Mutations in a minibinder against a glutaredoxin domain-containing protein

The target was a glutaredoxin domain-containing protein from Armatimonadota.

Target sequence: MASRITLYGKPNHPDVKRLKREMKVMYVEYDVRDPAEDARARQRLADELGAVPAVPIVEVKRADGDGSVFLVNPDEPTLRQSLYSEDILSITAYWV

Starting binder sequence: GPTKQEIARAMLPFLEKIIKRIHEQPPSEIMKKAAEEIQKINSRFSRKLQKQGTLSPEQFKEFQQEMEKVLDKAIEENKKAANQ

Modelled complex:
Amino acid sequence: MASRITLYGKPNHPDVKRLKREMKVMYVEYDVRDPAEDARARQRLADELGAVPAVPIVEVKRADGDGSVFLVNPDEPTLRQSLYSEDILSITAYWV
Amino acid sequence: GPTKQEIARAMLPFLEKIIKRIHEQPPSEIMKKAAEEIQKINSRFSRKLQKQGTLSPEQFKEFQQEMEKVLDKAIEENKKAANQ
Repeated sequence: MASRITLYGKPNHPDVKRLKREMKVMYVEYDVRDPAEDARARQRLADELGAVPAVPIVEVKRADGDGSVFLVNPDEPTLRQSLYSEDILSITAYWV
Repeated sequence: GPTKQEIARAMLPFLEKIIKRIHEQPPSEIMKKAAEEIQKINSRFSRKLQKQGTLSPEQFKEFQQEMEKVLDKAIEENKKAANQ
């Protein structure tokens, strides 16, 4: 089952490792794609960003289904805010 | 001016204060609906920021005030319901 989050980058890049750790602490599911080895991923980043950056990219599918938000090597607060904005981290998650 | 990421990052401490205030309340349908409304406001904040590339301080404050208004009203209503 495909995740709403895709992390683009080289597996051993320090910021990829950081982003993986942060998403694990947040208990969010994500897919990983390496643009150096995945031509479709590379083309998608080129189309959306105009280039394939040397830093990791986090794609978040929007809650309303209207495309994605692309975050360029976000720090943890930026990542967390975007996940709240797209209802991946839910303000209501505590309430069952 | 500030970047999209800087503006998004600046909203997080406020949003987390809002979330903390919600979680301090007794669970209820009133508070659940308020949380859902605040989530929609936060989504609109993000959408507008993406479309415009930035927000003025006034626009940023308006989103915060909208969230606070929803929360304050819900807390008051929740107190009334709990006392009945």

All structures and binding outcomes described here were predicted by computation, and none was measured.

1. The first variant combined Gln25→Tyr and Ala35→Leu, which were predicted to be harmful relative to the template, the best design so far and initially the starting binder. Binder Gln25, in a loop, had grazed target Trp95, while Ala35 in helix 2 had rested against target Thr92. The variant could not be placed reliably on the target. Leucine may have crowded a close approach, although either mutation could have been responsible.

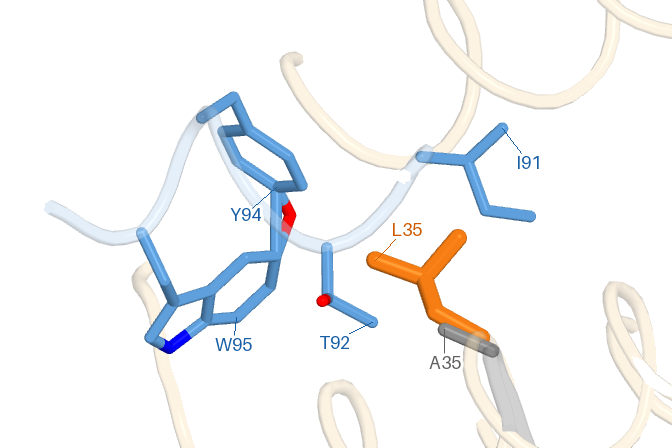
Ala35→Leu beside target Ile91, Thr92, Tyr94 and Trp95, with the old side chain in gray, the new one in orange and target residues in blue. These views use one predicted model apiece and draw its polar contacts as dashes; the text goes by what most predictions agree on, which may be fewer bonds.

2. Asn42→Asp, in helix 2, was predicted to be harmful. The asparagine had formed hydrogen bonds to Gln81 and Ser85 on a target helix, and no dependable complex emerged without it. Aspartate has nearly the same shape but is charged and lacks the amide's hydrogen-bond donor, which suggested that the site needed a neutral polar group.

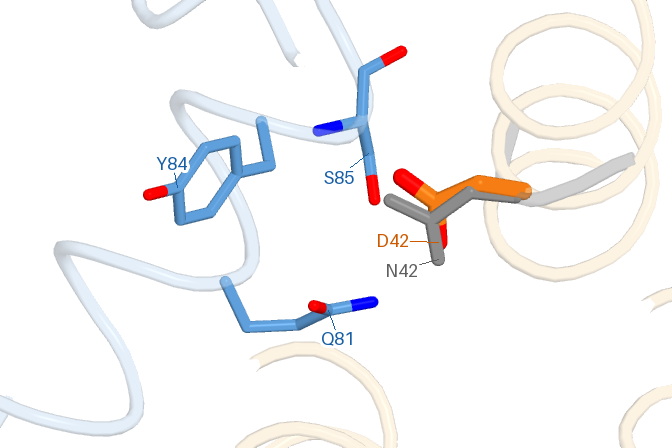
Asn42→Asp, superimposed on the template's pose, with target Gln81, Tyr84 and Ser85.

3. For Glu16→Pro, in helix 1, the predicted effect was harmful. The mutation removed a salt bridge to target Arg80 and left the binding mode uncertain. Proline also lacks the backbone NH that maintains a helix, so distortion may have mattered as much as the lost charge.

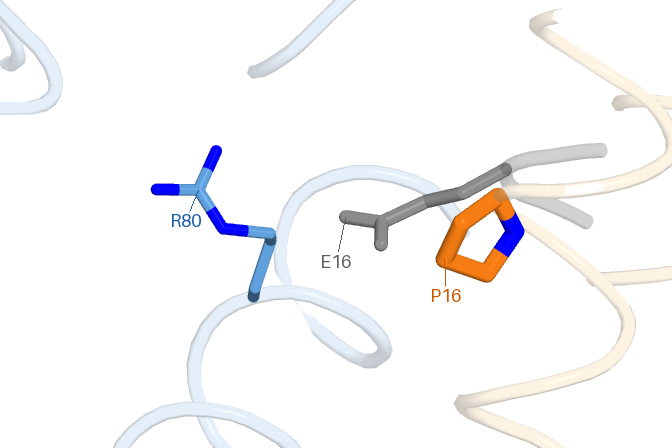
Glu16→Pro next to target Arg80.

4. Ala8→Gly and Glu16→Arg were together predicted to be harmful. Binder Ala8, in helix 1, had only brushed target Gln81, whereas Glu16 had paired with target Arg80. No reliable structure showed the new contacts, but arginine would have set one positive charge against another, and glycine may have loosened the helix.

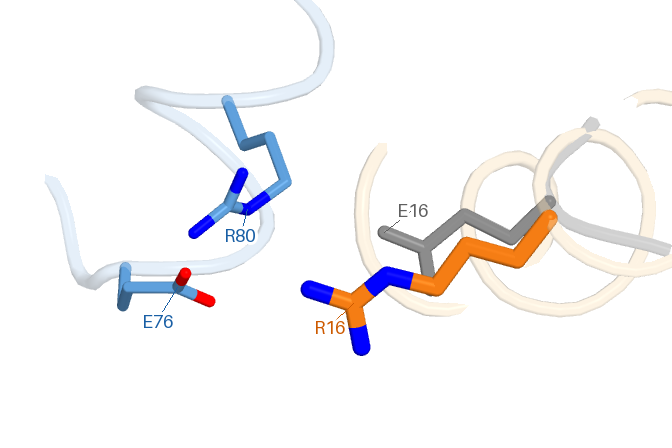
Glu16→Arg with target Glu76 and Arg80.

5. Pairing Ala35→Leu with Asn42→Lys was harmful in the prediction. The mutations altered both the packing against target Thr92 and the hydrogen-bonding group facing Gln81 and Ser85, and the binder's position became ill defined. A long, charged lysine plausibly fitted poorly where a compact amide had been, but its effect could not be separated from that of leucine.

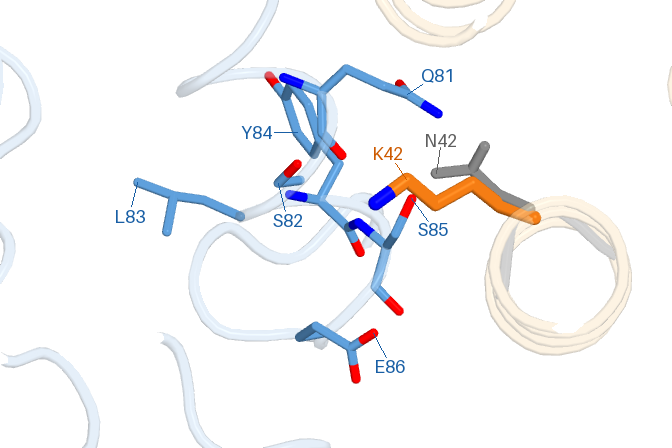
Asn42→Lys, overlaid on the template's pose, beside the target stretch from Gln81 to Glu86.

6. Ala35→Ile, made alone, was predicted to be harmful. A bulky, β-branched side chain replaced the methyl group that had met target Thr92, and no convincing bound arrangement was found. Every variant that enlarged this residue had fared worse, consistent with helix 2 lying too near the target to admit much more than alanine.

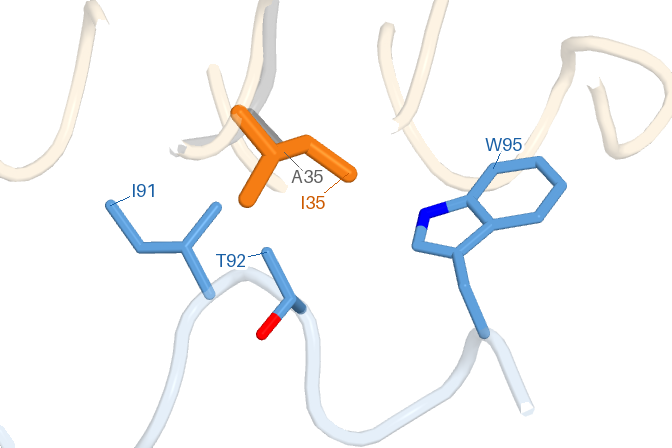
Ala35→Ile, placed on the template's pose, with target Ile91, Thr92 and Trp95.

7. The helix 1 mutations Arg9→Trp and Leu15→Gln were jointly predicted to be harmful. Binder Arg9 had formed a salt bridge with target Asp75 and leaned on Pro77, while binder Leu15 had lain against target Tyr84. The new contacts could not be assigned. Losing the ion pair, making a hydrophobic contact polar, or both could have explained the result.

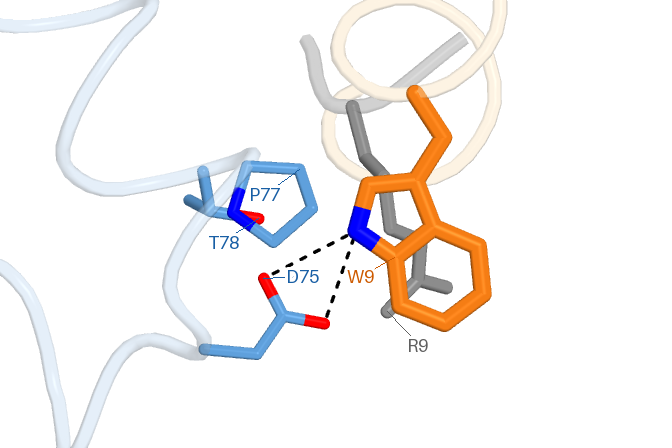
Arg9→Trp near target Asp75, Pro77 and Thr78.

8. A harmful effect was predicted for Leu15→Gly with Arg47→Phe. Glycine removed the side chain that had met target Tyr84. Binder Arg47, in helix 2, had made a salt bridge to target Asp64 while lying against the like-charged Arg62. Phenylalanine would have ended both the attraction and the repulsion, but the complex was too uncertain to show which mutation cost more.

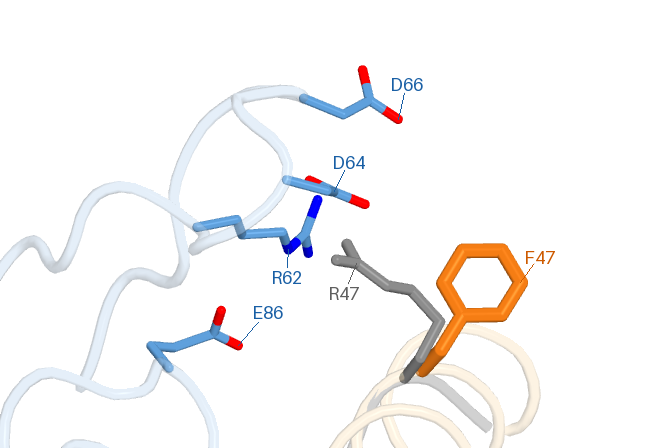
Arg47→Phe, superimposed on the template's pose, among target Arg62, Asp64, Asp66 and Glu86.

9. Glu36→Ala, in helix 2, was predicted to be harmless, with no clear gain. Both side chains made only glancing contact with target Thr92, so the carboxylate apparently contributed little. The mutation was not retained.

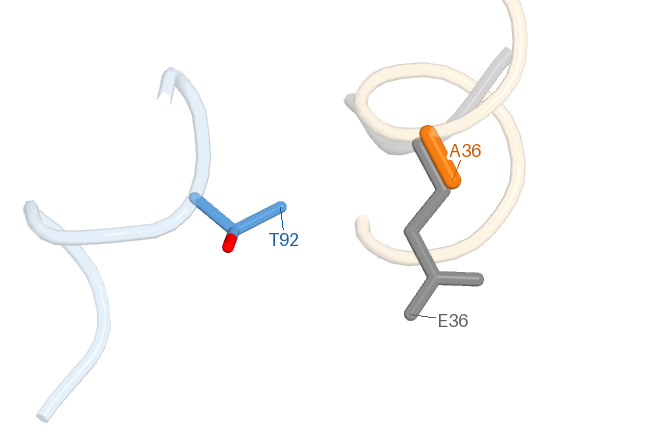
Glu36→Ala beside target Thr92.

10. The charge reversal Arg47→Glu was predicted to be harmful. Glutamate might have paired with target Arg62, but it forfeited the salt bridge to Asp64, and the variant had no well-defined binding mode. With target Asp66 and Glu86 also nearby, this patch probably favored a positive partner despite its own arginine.

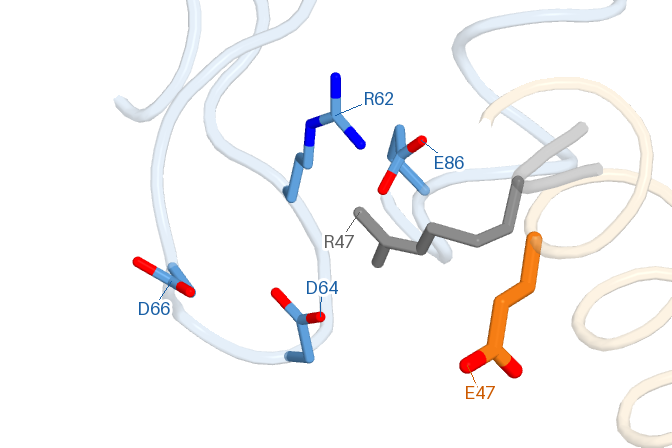
Arg47→Glu with target Arg62, Asp64, Asp66 and Glu86.

11. Leu12→Val and Glu36→Lys, introduced together, were predicted to be harmful. Binder Leu12, in helix 1, had nestled among target Pro77, Arg80, Gln81 and Tyr84, whereas binder Glu36 had scarcely reached Thr92. The variant gave no trustworthy complex. Valine, shorter and less suited to a helix, was the likelier cause because position 36 had tolerated alanine, although lysine was never tested there alone.

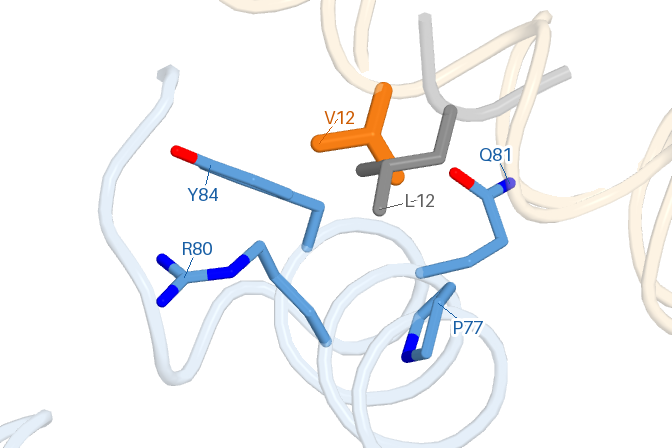
Leu12→Val among target Pro77, Arg80, Gln81 and Tyr84.

12. Ser46→Asn, in helix 2, left predicted binding essentially unchanged. Serine had lightly touched target Ser85 and Glu86, and the larger asparagine settled against Ser85. The closer contact brought no evident benefit, and the template kept its serine.

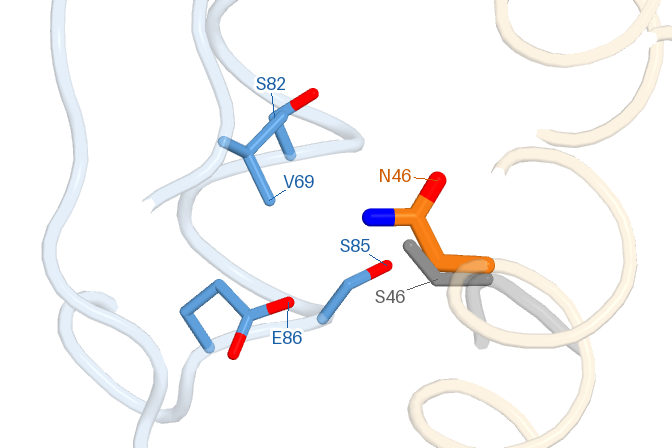
Ser46→Asn near target Val69, Ser82, Ser85 and Glu86.

13. Ser43→Tyr, also in helix 2, was predicted to be harmless but no better. Serine had hydrogen-bonded to the backbone of target Ser85. Tyrosine instead bonded to target Asp64 and lay against Asp64 and Glu86, while binder Gln50 gained contact with target Val69. Gains and losses seemed to balance, and the starting binder remained the template.

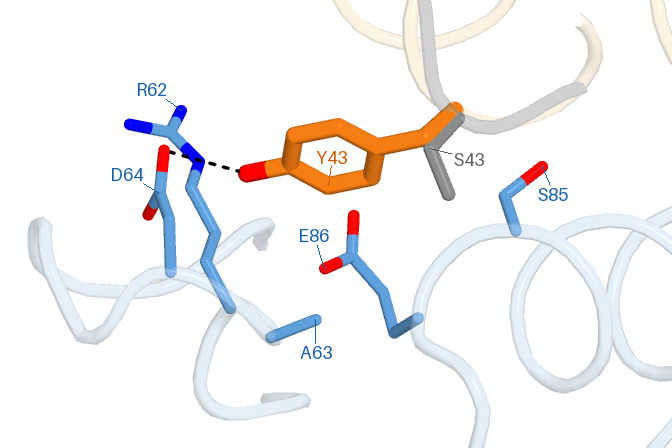
Ser43→Tyr with target Arg62, Asp64, Ser85 and Glu86.

14. Leu12→Phe was predicted to be very helpful. Phenylalanine met the same target residues as leucine, namely Pro77, Arg80, Gln81 and Tyr84, and its broad ring probably filled the space between them more completely. Elsewhere, binder Arg9 gained packing against target Asp75, and binder Ser46 and Gln50 formed hydrogen bonds to target Ser85 and Glu86, respectively. Binder Gln39 lost its packing against target Asp87. These scattered changes suggested that both helices had settled a little differently. This variant became the template.

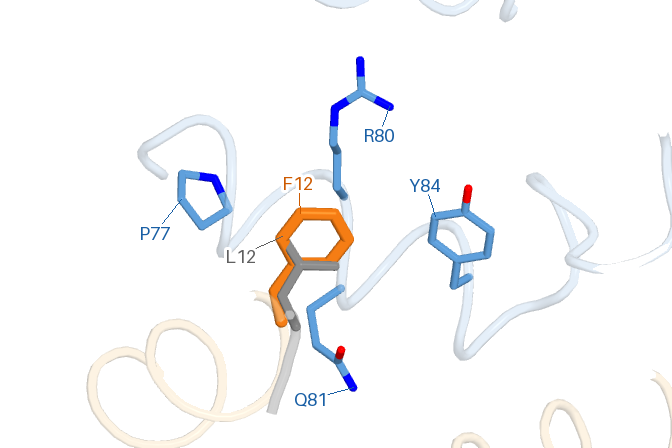
Leu12→Phe among target Pro77, Arg80, Gln81 and Tyr84.

15. On the Phe12 template, Ala8→Phe with Ser46→Asn was predicted to be very harmful. Binder Ala8 had skimmed target Thr78 and Gln81, and Ser46 had bonded to target Ser85. The variant could not be positioned with confidence, perhaps because there was no room for a ring at position 8. Asparagine had been harmless earlier, but that was before Ser46 gained its hydrogen bond, so it too may have contributed.

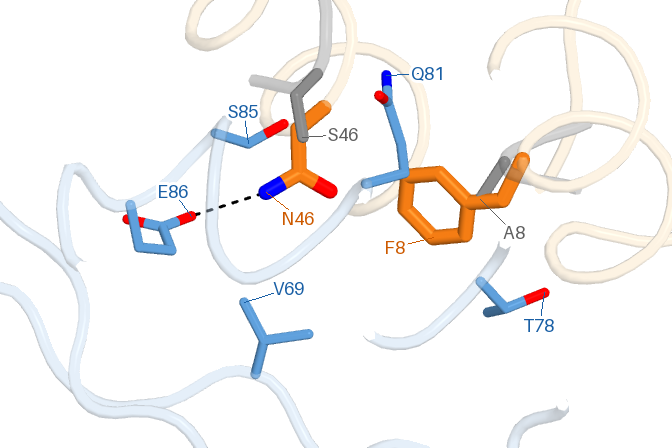
Ser46→Asn and Ala8→Phe with target Val69, Thr78, Gln81, Ser85 and Glu86.

16. Pro13→Ala together with Glu29→Pro was predicted to be helpful. Neither binder position touched the target consistently before or after, so direct contacts did not explain the gain. Proline tends to disrupt the middle of a helix but suits its first turn, and removing one from within helix 1 while adding one near the start of helix 2 may have steadied the fold. Neither mutation was tested alone, and both joined Phe12 in the template.

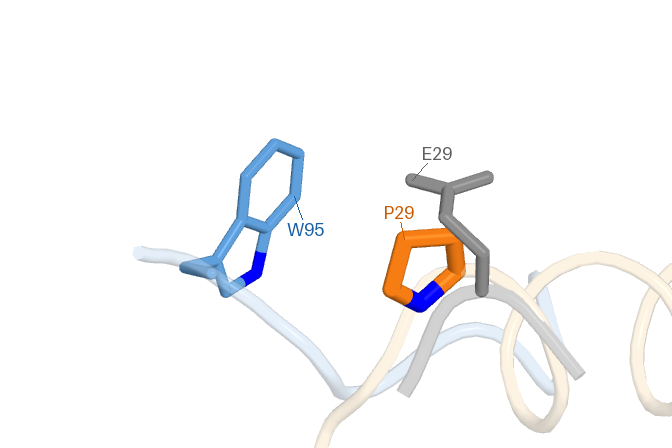
Glu29→Pro shown with target Trp95.

17. Phe12→Met was predicted to be harmless, leaving the variant about level with the template. Methionine preserved the contacts with target Pro77, Arg80, Gln81 and Tyr84. Binder Glu16 regained its salt bridge to target Arg80, which the template by then lacked, and Ser46 gained a hydrogen bond to target Gln81, while Asn42 lost its bond to target Ser85. A long, flexible hydrophobic chain apparently could stand in for the ring, but the template kept phenylalanine.

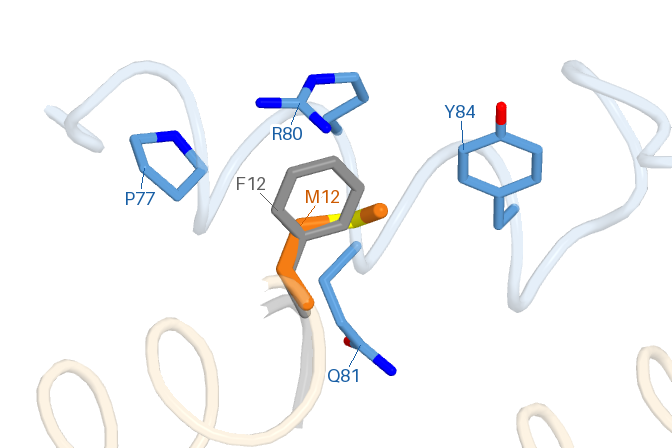
Phe12→Met among target Pro77, Arg80, Gln81 and Tyr84.

18. For Ile38→Lys, in helix 2, the predicted effect was severely harmful. The isoleucine had made a hydrophobic contact with Ile91 in a target loop, and the lysine variant yielded no reliable complex. Placing a charge against this nonpolar surface was probably costly, and the mutation was discarded.

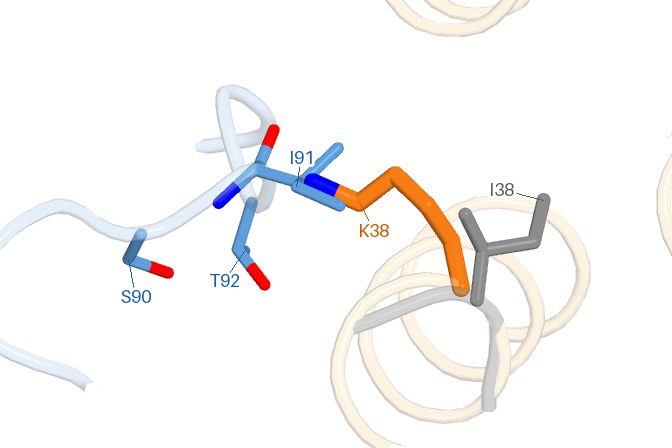
Ile38→Lys, overlaid on the template's pose, beside target Ser90, Ile91 and Thr92.

The best design overall was variant 16, which carried Leu12→Phe, Pro13→Ala and Glu29→Pro. Its interface was modelled with confidence, and its predicted binding was far better than that of the starting binder.

Final binder sequence: GPTKQEIARAMFAFLEKIIKRIHEQPPSPIMKKAAEEIQKINSRFSRKLQKQGTLSPEQFKEFQQEMEKVLDKAIEENKKAANQ

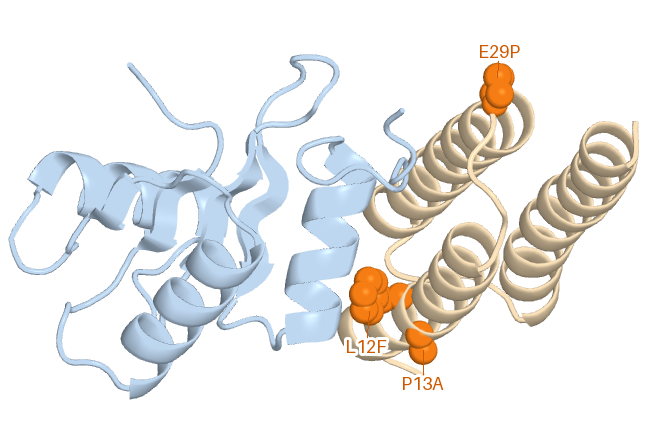
The final complex, with the target in pale blue, the binder in pale orange and the side chains from Leu12→Phe, Pro13→Ala and Glu29→Pro as orange spheres.

On helix 1, the predictions favored a large hydrophobic side chain at binder position 12, set among target Pro77, Arg80, Gln81 and Tyr84. Phenylalanine did much better than leucine, and methionine about as well as phenylalanine. Binder Met11, Leu15 and Ile19 extended this nonpolar face across target Gln81, Tyr84 and Ile91, and Arg9 supplied a positive partner for target Asp75.

On helix 2, they favored a small residue at position 35 and a hydrophobic one at 38, both against target Ile91 in the final model. They also favored a neutral amide at 42 for target Gln81 and Ser85, and a positive charge at 47 for target Asp64 and Asp66. Binder Gln39, Ser43, Ser46 and Gln50 added hydrogen bonds, although positions 43 and 46, like the peripheral 36, each accepted a substitution in the starting binder.

The changes most clearly disfavored in the predictions were bulk at position 35, lysine at 38, an acidic residue at 42 or 47, and proline at 16 within helix 1. Glycine or phenylalanine at 8, valine at 12, and the loss of Arg9 or Leu15 were also suspect, but appeared only alongside other mutations.